Side-chain replacements in a nanobody against 3-phosphoglycerate kinase

The target was 3-phosphoglycerate kinase from Gammaproteobacteria, possibly a single domain of it: MKLWSWLMLLIFTSCANTYGDFLPIDLDGNYRDVGIRVDASYIGNLAAIELENTSNDLLDCKGVFHSGPEQDVIRRVVLAPGSETLLSAKFFRHVIRLKININCEVSS

The starting nanobody, numbered sequentially along its chain: DVQLQASGGGSVQAGGSLRLSCVASQNISRFLLMGWYRQVPGSQRERVALILGEYTAAAGSVEGRFTISRDNAKNSIYLQMNNLKPEDSAVYYCRAAEYPVYWGQGTQVTVSS

A model of the two together, with the target as the first chain:
Amino acid sequence: MKLWSWLMLLIFTSCANTYGDFLPIDLDGNYRDVGIRVDASYIGNLAAIELENTSNDLLDCKGVFHSGPEQDVIRRVVLAPGSETLLSAKFFRHVIRLKININCEVSS
Amino acid sequence: DVQLQASGGGSVQAGGSLRLSCVASQNISRFLLMGWYRQVPGSQRERVALILGEYTAAAGSVEGRFTISRDNAKNSIYLQMNNLKPEDSAVYYCRAAEYPVYWGQGTQVTVSS
Repeated sequence: MKLWSWLMLLIFTSCANTYGDFLPIDLDGNYRDVGIRVDASYIGNLAAIELENTSNDLLDCKGVFHSGPEQDVIRRVVLAPGSETLLSAKFFRHVIRLKININCEVSS
Repeated sequence: DVQLQASGGGSVQAGGSLRLSCVASQNISRFLLMGWYRQVPGSQRERVALILGEYTAAAGSVEGRFTISRDNAKNSIYLQMNNLKPEDSAVYYCRAAEYPVYWGQGTQVTVSS
């Protein structure tokens, strides 16, 4: 009975695909001047970018995710004032160096 | 709308352990990104540990000491913090993101030397 509890804890901790420190991201584009805050990450073959519209404007954003030789992943979103969202990309291969270009403009 | 309630903080001596919990008001299986962040007054909020899909990662400063996990049946994510150091003192926030993004209210962790 008690050994089962230990095994469950060990299995739980060993089942995750765990990576060390967060990897650097090459993030560029015109988004900061219009009031978009960005928090980006990638682990394995997944990339995600969190966008927050801190302005009073409706913003139209385009994100381009680039990883090595794979085809770019393009995401678009319209963000209401004060809202947050997640844009994500899944690649076929593990991401070694992620480049993200984000451009946002006031939506008409 | 999803609410996140963080708990499990407190005071502990250096070398000690704490387990933070973050309970969601709805099913968390839909979130691609979940995580723990921390903030010391006067500083920017920093990432501590993330779950992205099936993968996890932790900041280098806490690698080997902190473990993030999720329990979809309990709609919860956890941060097991071992071998705590005074520099780990902060308010810890949980976060869940798909669309829209949600934050917990924060839980204070204080580590005394």

Every structure and binding outcome here came from a model, and none was measured.

The first mutant combined R95→P and A97→E in the binder's CDR3. R95 had formed salt bridges with target E50 and E84, and A97 had rested against target L86. The pair was predicted to disfavor binding, so the starting design remained the baseline. The model could not place the mutant reliably. Removing a positive charge and adding a negative one near two glutamates was a likely cause, though proline may also have strained the backbone.

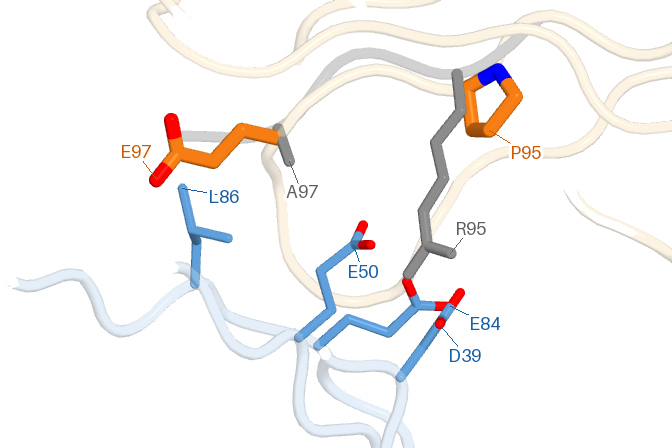
R95→P and A97→E are overlaid on the earlier pose near target E50, E84 and L86, with old side chains gray, new ones orange and target residues blue. Each close-up shows one of several predicted models, with close polar atoms joined by dashes; the description keeps to bonds found in a majority of the models.

Y55→G removed a CDR2 tyrosine that had lain against target N17, Y19, I43, G44 and L46 and hydrogen-bonded to N45. The modelled interaction benefited, and this mutant became the baseline. Glycine only grazed target I43, while binder R47 gained contact with target D39. The lost contacts did not explain the gain; perhaps a small, flexible residue let the loop settle more comfortably.

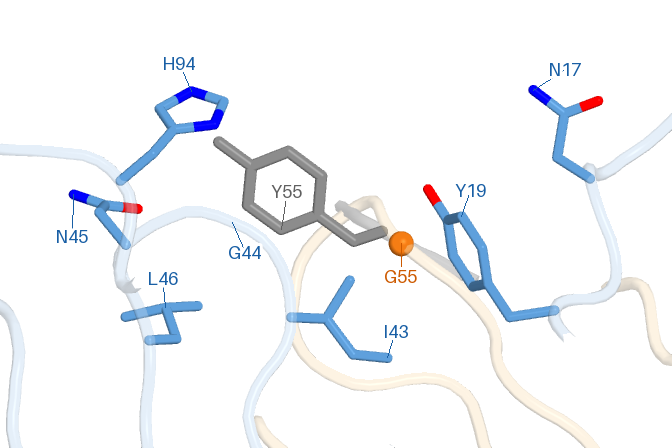
Y55→G is shown with target N17, Y19, I43, N45 and L46.

T56→I replaced a binder threonine that now only brushed target Y19 and I43. Its computed effect on binding was roughly null, and it was not kept. Isoleucine did lean on the ring of target Y19, as suits a hydrophobic side chain, but that apparently added too little.

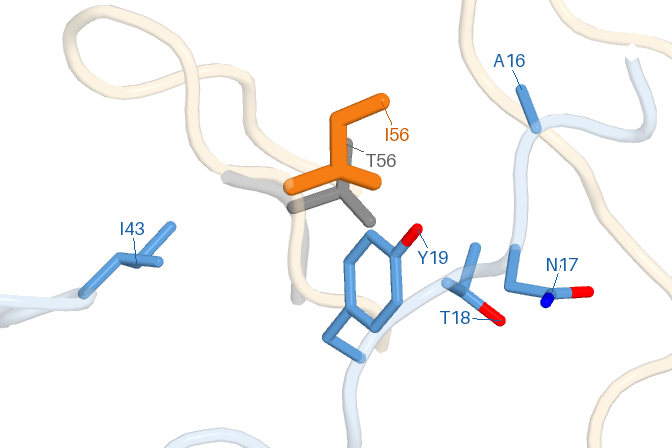
T56→I is shown with target N17, T18, Y19 and I43.

The next mutant carried L32→Y, L33→M, G53→Y and R95→H. Both CDR1 leucines had touched target L86, and L33 also E50; G53 had skimmed target L46, and R95 had paired with target E50 and E84. Predicted affinity went down sharply, and the baseline stood. No dependable pose emerged. Histidine, being mostly neutral, was probably a poor substitute for arginine, but the new aromatic rings could also have crowded the interface.

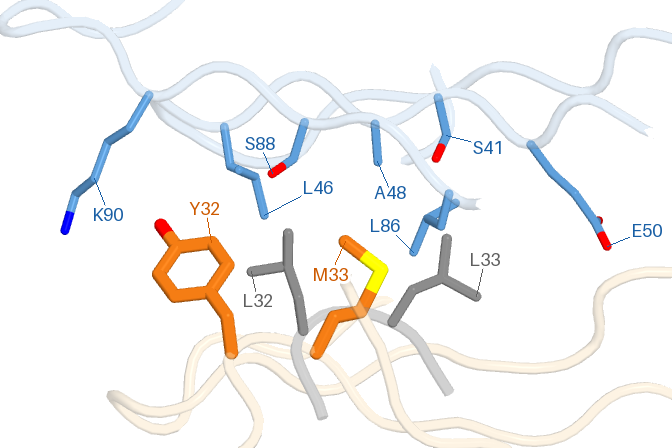
L32→Y and L33→M are shown with target L46, E50, L86 and S88.

L33→Y, T56→R, A59→E and R95→S came together. L33 had sat against target E50 and L86, and R95 had bridged target E50 and E84. T56 had lightly touched target Y19 and I43, as A59 had D21 and F22. The model suggested that the set greatly hindered recognition, and it was dropped. Without a trustworthy pose, the loss of R95 was again a suspect, though it was not isolated.

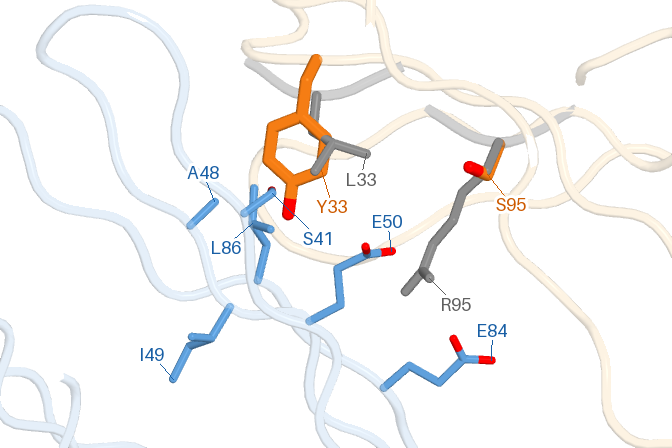
L33→Y and R95→S are overlaid on the earlier pose near target A48, E50, E84 and L86.

L50→K and E98→G replaced a binder leucine that had rested on target F22 and a glutamate that had grazed target L86. Together they were predicted to disfavor binding and were set aside. Lysine made a salt bridge to target D39 and a hydrogen bond to S41, but the binder shifted. Its R47 traded packing against target F22 and D39 for a salt bridge to D39, and its Y37 lost a hydrogen bond to target E50. The rearrangement may have cost more than it returned.

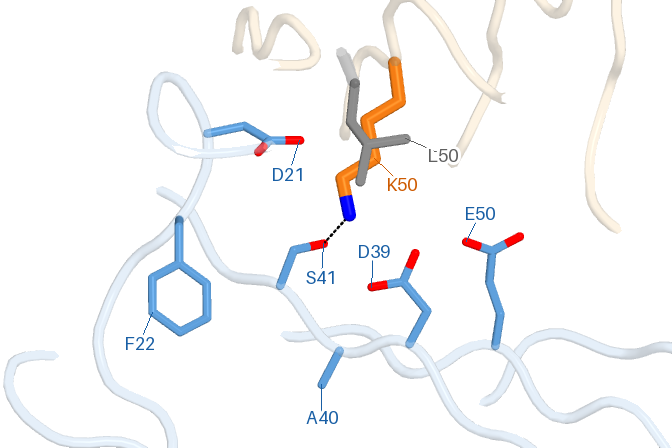
L50→K is shown with target F22, D39, S41 and E50.

L52→T changed a CDR2 leucine nestled among target Y42, I43, L46 and A48. The modelled interaction suffered, so leucine stayed. Of those partners threonine kept only L46, and binder R95 lost its salt bridge to target E84. A shorter, polar side chain probably covered this hydrophobic patch poorly.

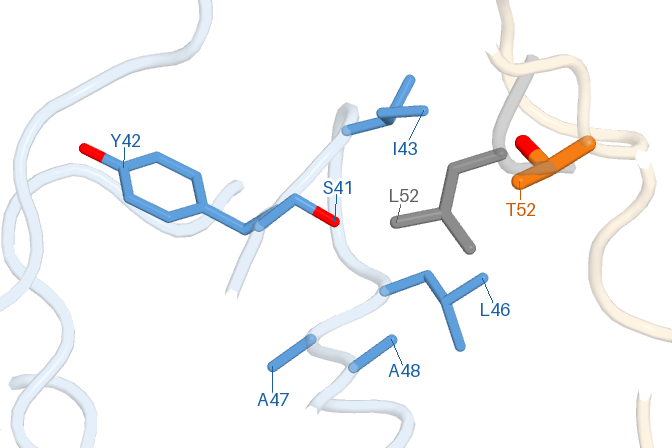
L52→T is shown with target Y42, I43, L46 and A48.

T56→I was then paired with E98→G. The old residues had made only glancing contacts, T56 with target Y19 and I43 and E98 with target L86. The computed effect was favorable, and both entered the baseline. I56 lay against target Y19 and made a backbone hydrogen bond with G20. G98 still only grazed target L86, and binder Y99 lost its packing against target T85. Since T56→I alone had been neutral, E98→G evidently mattered, by itself or in combination, perhaps by removing a negative charge near an acidic surface.

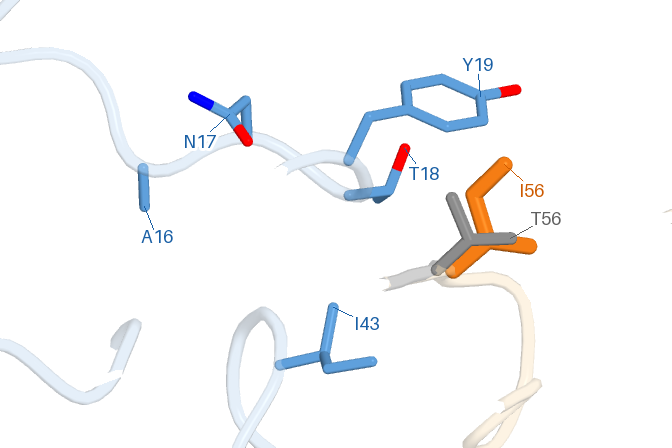
T56→I is shown beside target N17, T18, Y19 and I43.

L50→K was next made alone, replacing the binder leucine that touched target F22. Predicted affinity went down steeply, and the baseline was unchanged. Lysine again reached target D39 and S41, and again the pose moved. Binder R47 lost its packing against target F22 and D39 and its hydrogen bond to the A40 backbone. In this setting, the new salt bridge seemed to come at a neighbor's expense.

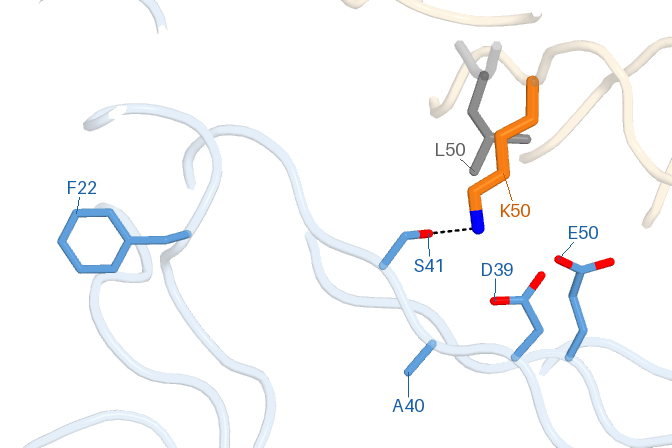
L50→K is shown with target F22, D39, A40 and S41.

Another mutant combined L32→F, G55→L, I56→V and R95→Y. On the target, L32 had touched L86, G55 had skimmed T18 and I43, I56 had engaged Y19 and G20, and R95 had paired with E50 and E84. The model suggested that recognition was severely hindered, and none was kept. F32 spread over target L46, L86 and S88, and L55 met I43 and L46. However, V56 lost the isoleucine's contacts and Y95 made no salt bridges, losses that plausibly outweighed the added packing.

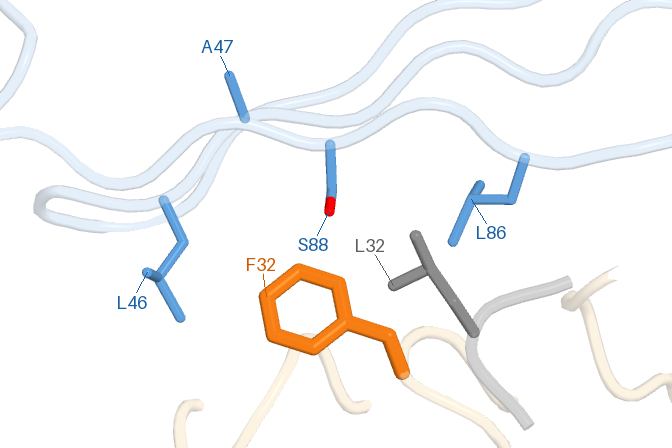
L32→F is shown with target L46, A47, L86 and S88.

M34→L, L50→K, A57→L and A58→Y followed. Binder M34 had no lasting target contact, L50 had touched target F22, A57 had touched F22 and I43, and A58 had brushed G20, D21 and F22. The combination was predicted to favor binding and became the baseline. This time K50 kept contact with target F22 while bridging both D39 and E50 and hydrogen-bonding to S41. L57 covered target F22 and I43, Y58 lay against Y19 with a backbone hydrogen bond to G20, and L34 stayed out of steady contact. The larger residues at 57 and 58 may have held CDR2 where lysine could fit, but no single replacement could be credited.

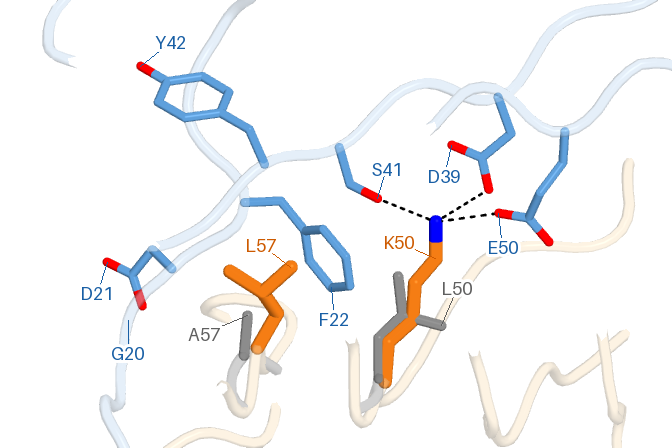
L50→K and A57→L are shown with target F22, D39, S41 and E50.

I28→V, K50→L, L57→G and A97→G were made together. Binder I28 had no steady partner, K50 had engaged target F22, D39, S41 and E50, L57 had covered F22 and I43, and A97 had touched L86. The modelled interaction suffered badly, and the baseline held. The mutant could not be placed with confidence. Losing salt bridges and packing while adding two flexible glycines was a reasonable explanation.

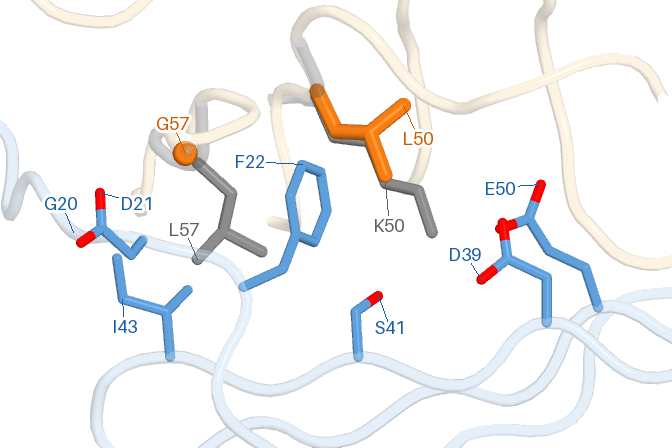
K50→L and L57→G are overlaid on the earlier pose near target F22, D39, I43 and E50.

I56→N and L57→I altered adjacent CDR2 residues. I56 had lain against target N17 and Y19 with backbone hydrogen bonds to T18 and G20, and L57 had touched F22 and I43. The computed effect was unfavorable, so neither was retained. N56 kept target Y19 and G20 but lost N17 and T18, while I57 kept the leucine's partners and added D21. Reduced pairing along the target strand may have been responsible.

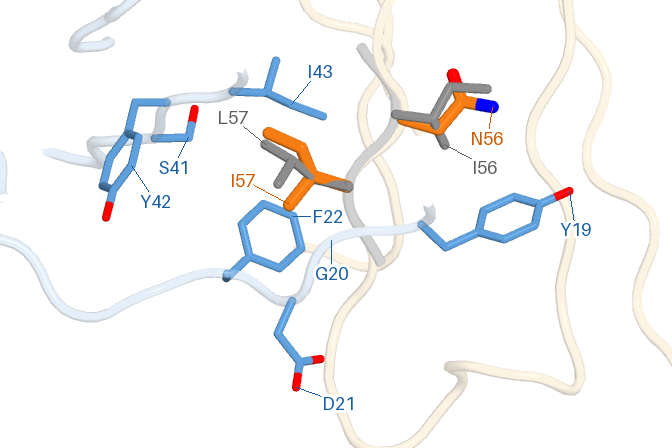
I56→N and L57→I are shown with target Y19, G20, D21, F22 and I43.

L52→V and Y58→F replaced the binder leucine among target Y42, I43, L46 and A48 and the tyrosine at target Y19 and G20. Predicted affinity went down, and the mutant was discarded. Valine scarcely reached the hydrophobic patch, and phenylalanine kept the backbone bond to target G20 but lost the packing against Y19. As with threonine, position 52 was probably left too short, though either replacement could have contributed.

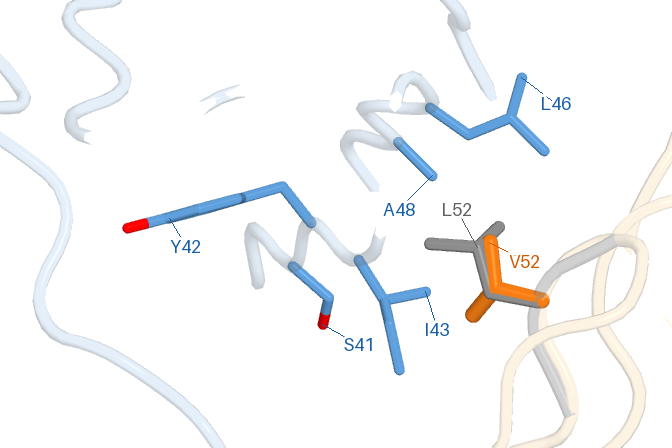
L52→V is shown with target Y42, I43, L46 and A48.

The next set was L32→Y, L33→I, I56→L and Y58→T. L32 had touched target L46 and L86, L33 had touched E50 and L86, and I56 and Y58 had lined the target stretch from N17 to G20. The model suggested that the set hindered recognition, and the baseline stayed. L56 preserved the isoleucine's contacts, Y32 exchanged target L46 for S88, and T58 gave up Y19 while adding a backbone bond to F22. Binder residues 33 and 97 both came away from target L86, so thinner hydrophobic packing was a possible cause.

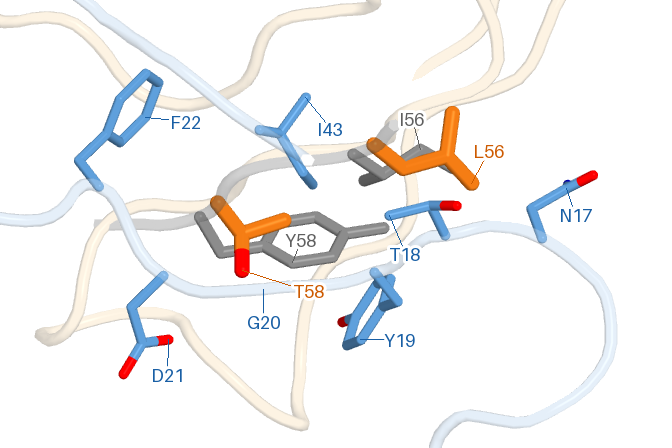
I56→L and Y58→T are shown with target N17, T18, Y19, G20 and F22.

L52→F came with Y99→H. L52 had occupied the target patch of Y42, I43, L46 and A48, while Y99 had just reached target T85. The pair was predicted to strongly disfavor binding and was not adopted. F52 additionally touched target S41 and A47, and H99 hydrogen-bonded to T85, but binder L32 lost both L46 and L86 on the target. The larger ring may have pushed CDR1 away, although its effect was not separated from the histidine's.

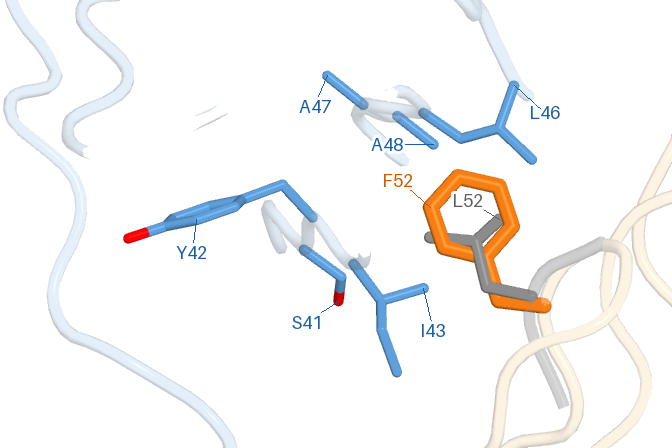
L52→F is shown with target S41, Y42, I43, L46, A47 and A48.

L32→Q replaced the CDR1 leucine resting on target L46 and L86. The modelled interaction was essentially unaffected, and the baseline kept leucine. Glutamine hydrogen-bonded to target S88 instead, which suggested that a polar contact could make up for lost packing at this position.

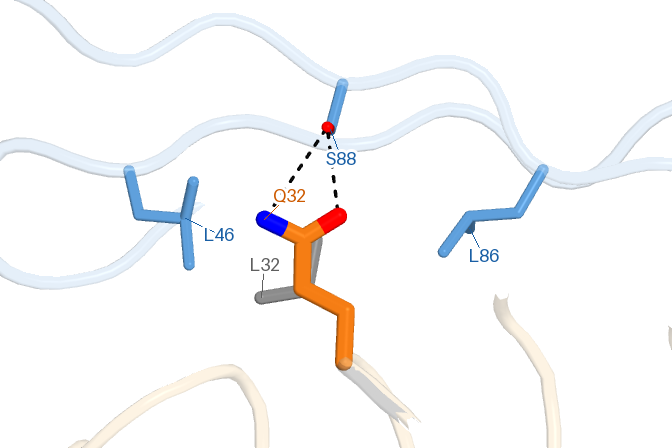
L32→Q is shown with target L46, L86 and S88.

L57→G and G98→D replaced the binder leucine over target F22 and I43 and the glycine grazing target L86. The computed effect was strongly unfavorable, and both were rejected. G57 hardly reached its old partners, and D98 only brushed target T85 and L86. Binder I56 also lost target Y19 and its backbone bonds to T18 and G20. Glycine probably loosened this part of CDR2, and restoring a negative charge at 98 may have added to the cost.

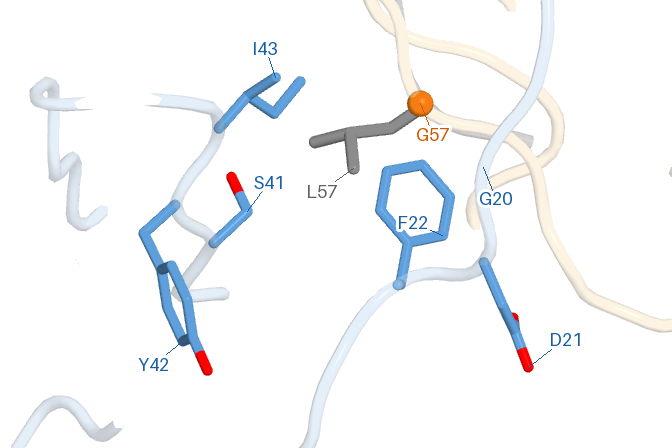
L57→G is shown with target G20, D21, F22 and I43.

The best design overall carried M34→L, L50→K, Y55→G, T56→I, A57→L, A58→Y and E98→G. It was predicted to bind far better than the starting nanobody, with a confidently modelled interface.

Its sequence: DVQLQASGGGSVQAGGSLRLSCVASQNISRFLLLGWYRQVPGSQRERVAKILGEGILYAGSVEGRFTISRDNAKNSIYLQMNNLKPEDSAVYYCRAAGYPVYWGQGTQVTVSS

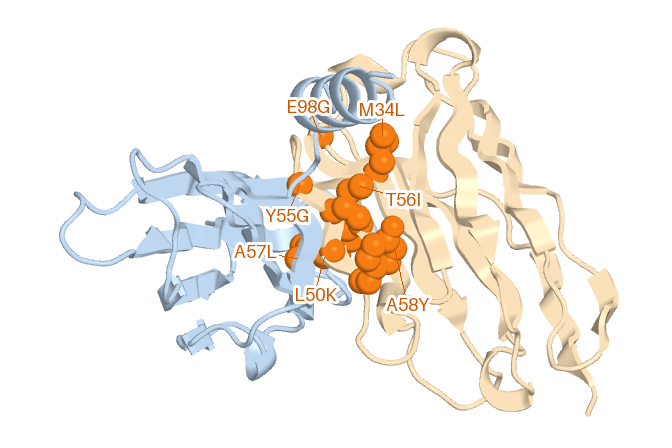
The final complex is shown with the target pale blue, the binder pale orange and side chains that differ from the start as orange spheres.

The predictions favored a CDR2 that paired its backbone with target T18 and G20 and covered target Y19, F22 and I43 with sizeable hydrophobic or aromatic side chains, here I56, L57 and Y58, preceded by glycine at 55. At binder position 52 they favored leucine for the patch of target Y42, I43, L46 and A48; mutants with smaller or larger residues there all fared worse.

For the target's acidic D39, E50 and E84, they favored positive partners in binder R47, K50 and R95, though lysine at 50 was part of a gain only alongside the replacements at 34, 57 and 58. Binder L32, L33 and A97 covered target L86, with glutamine tolerated at 32, and glycine was preferred to an acidic residue at 98. The clearest things to avoid were replacing R95 and putting glycine at 57, both tested only in combinations, and adding a contact that displaced existing ones.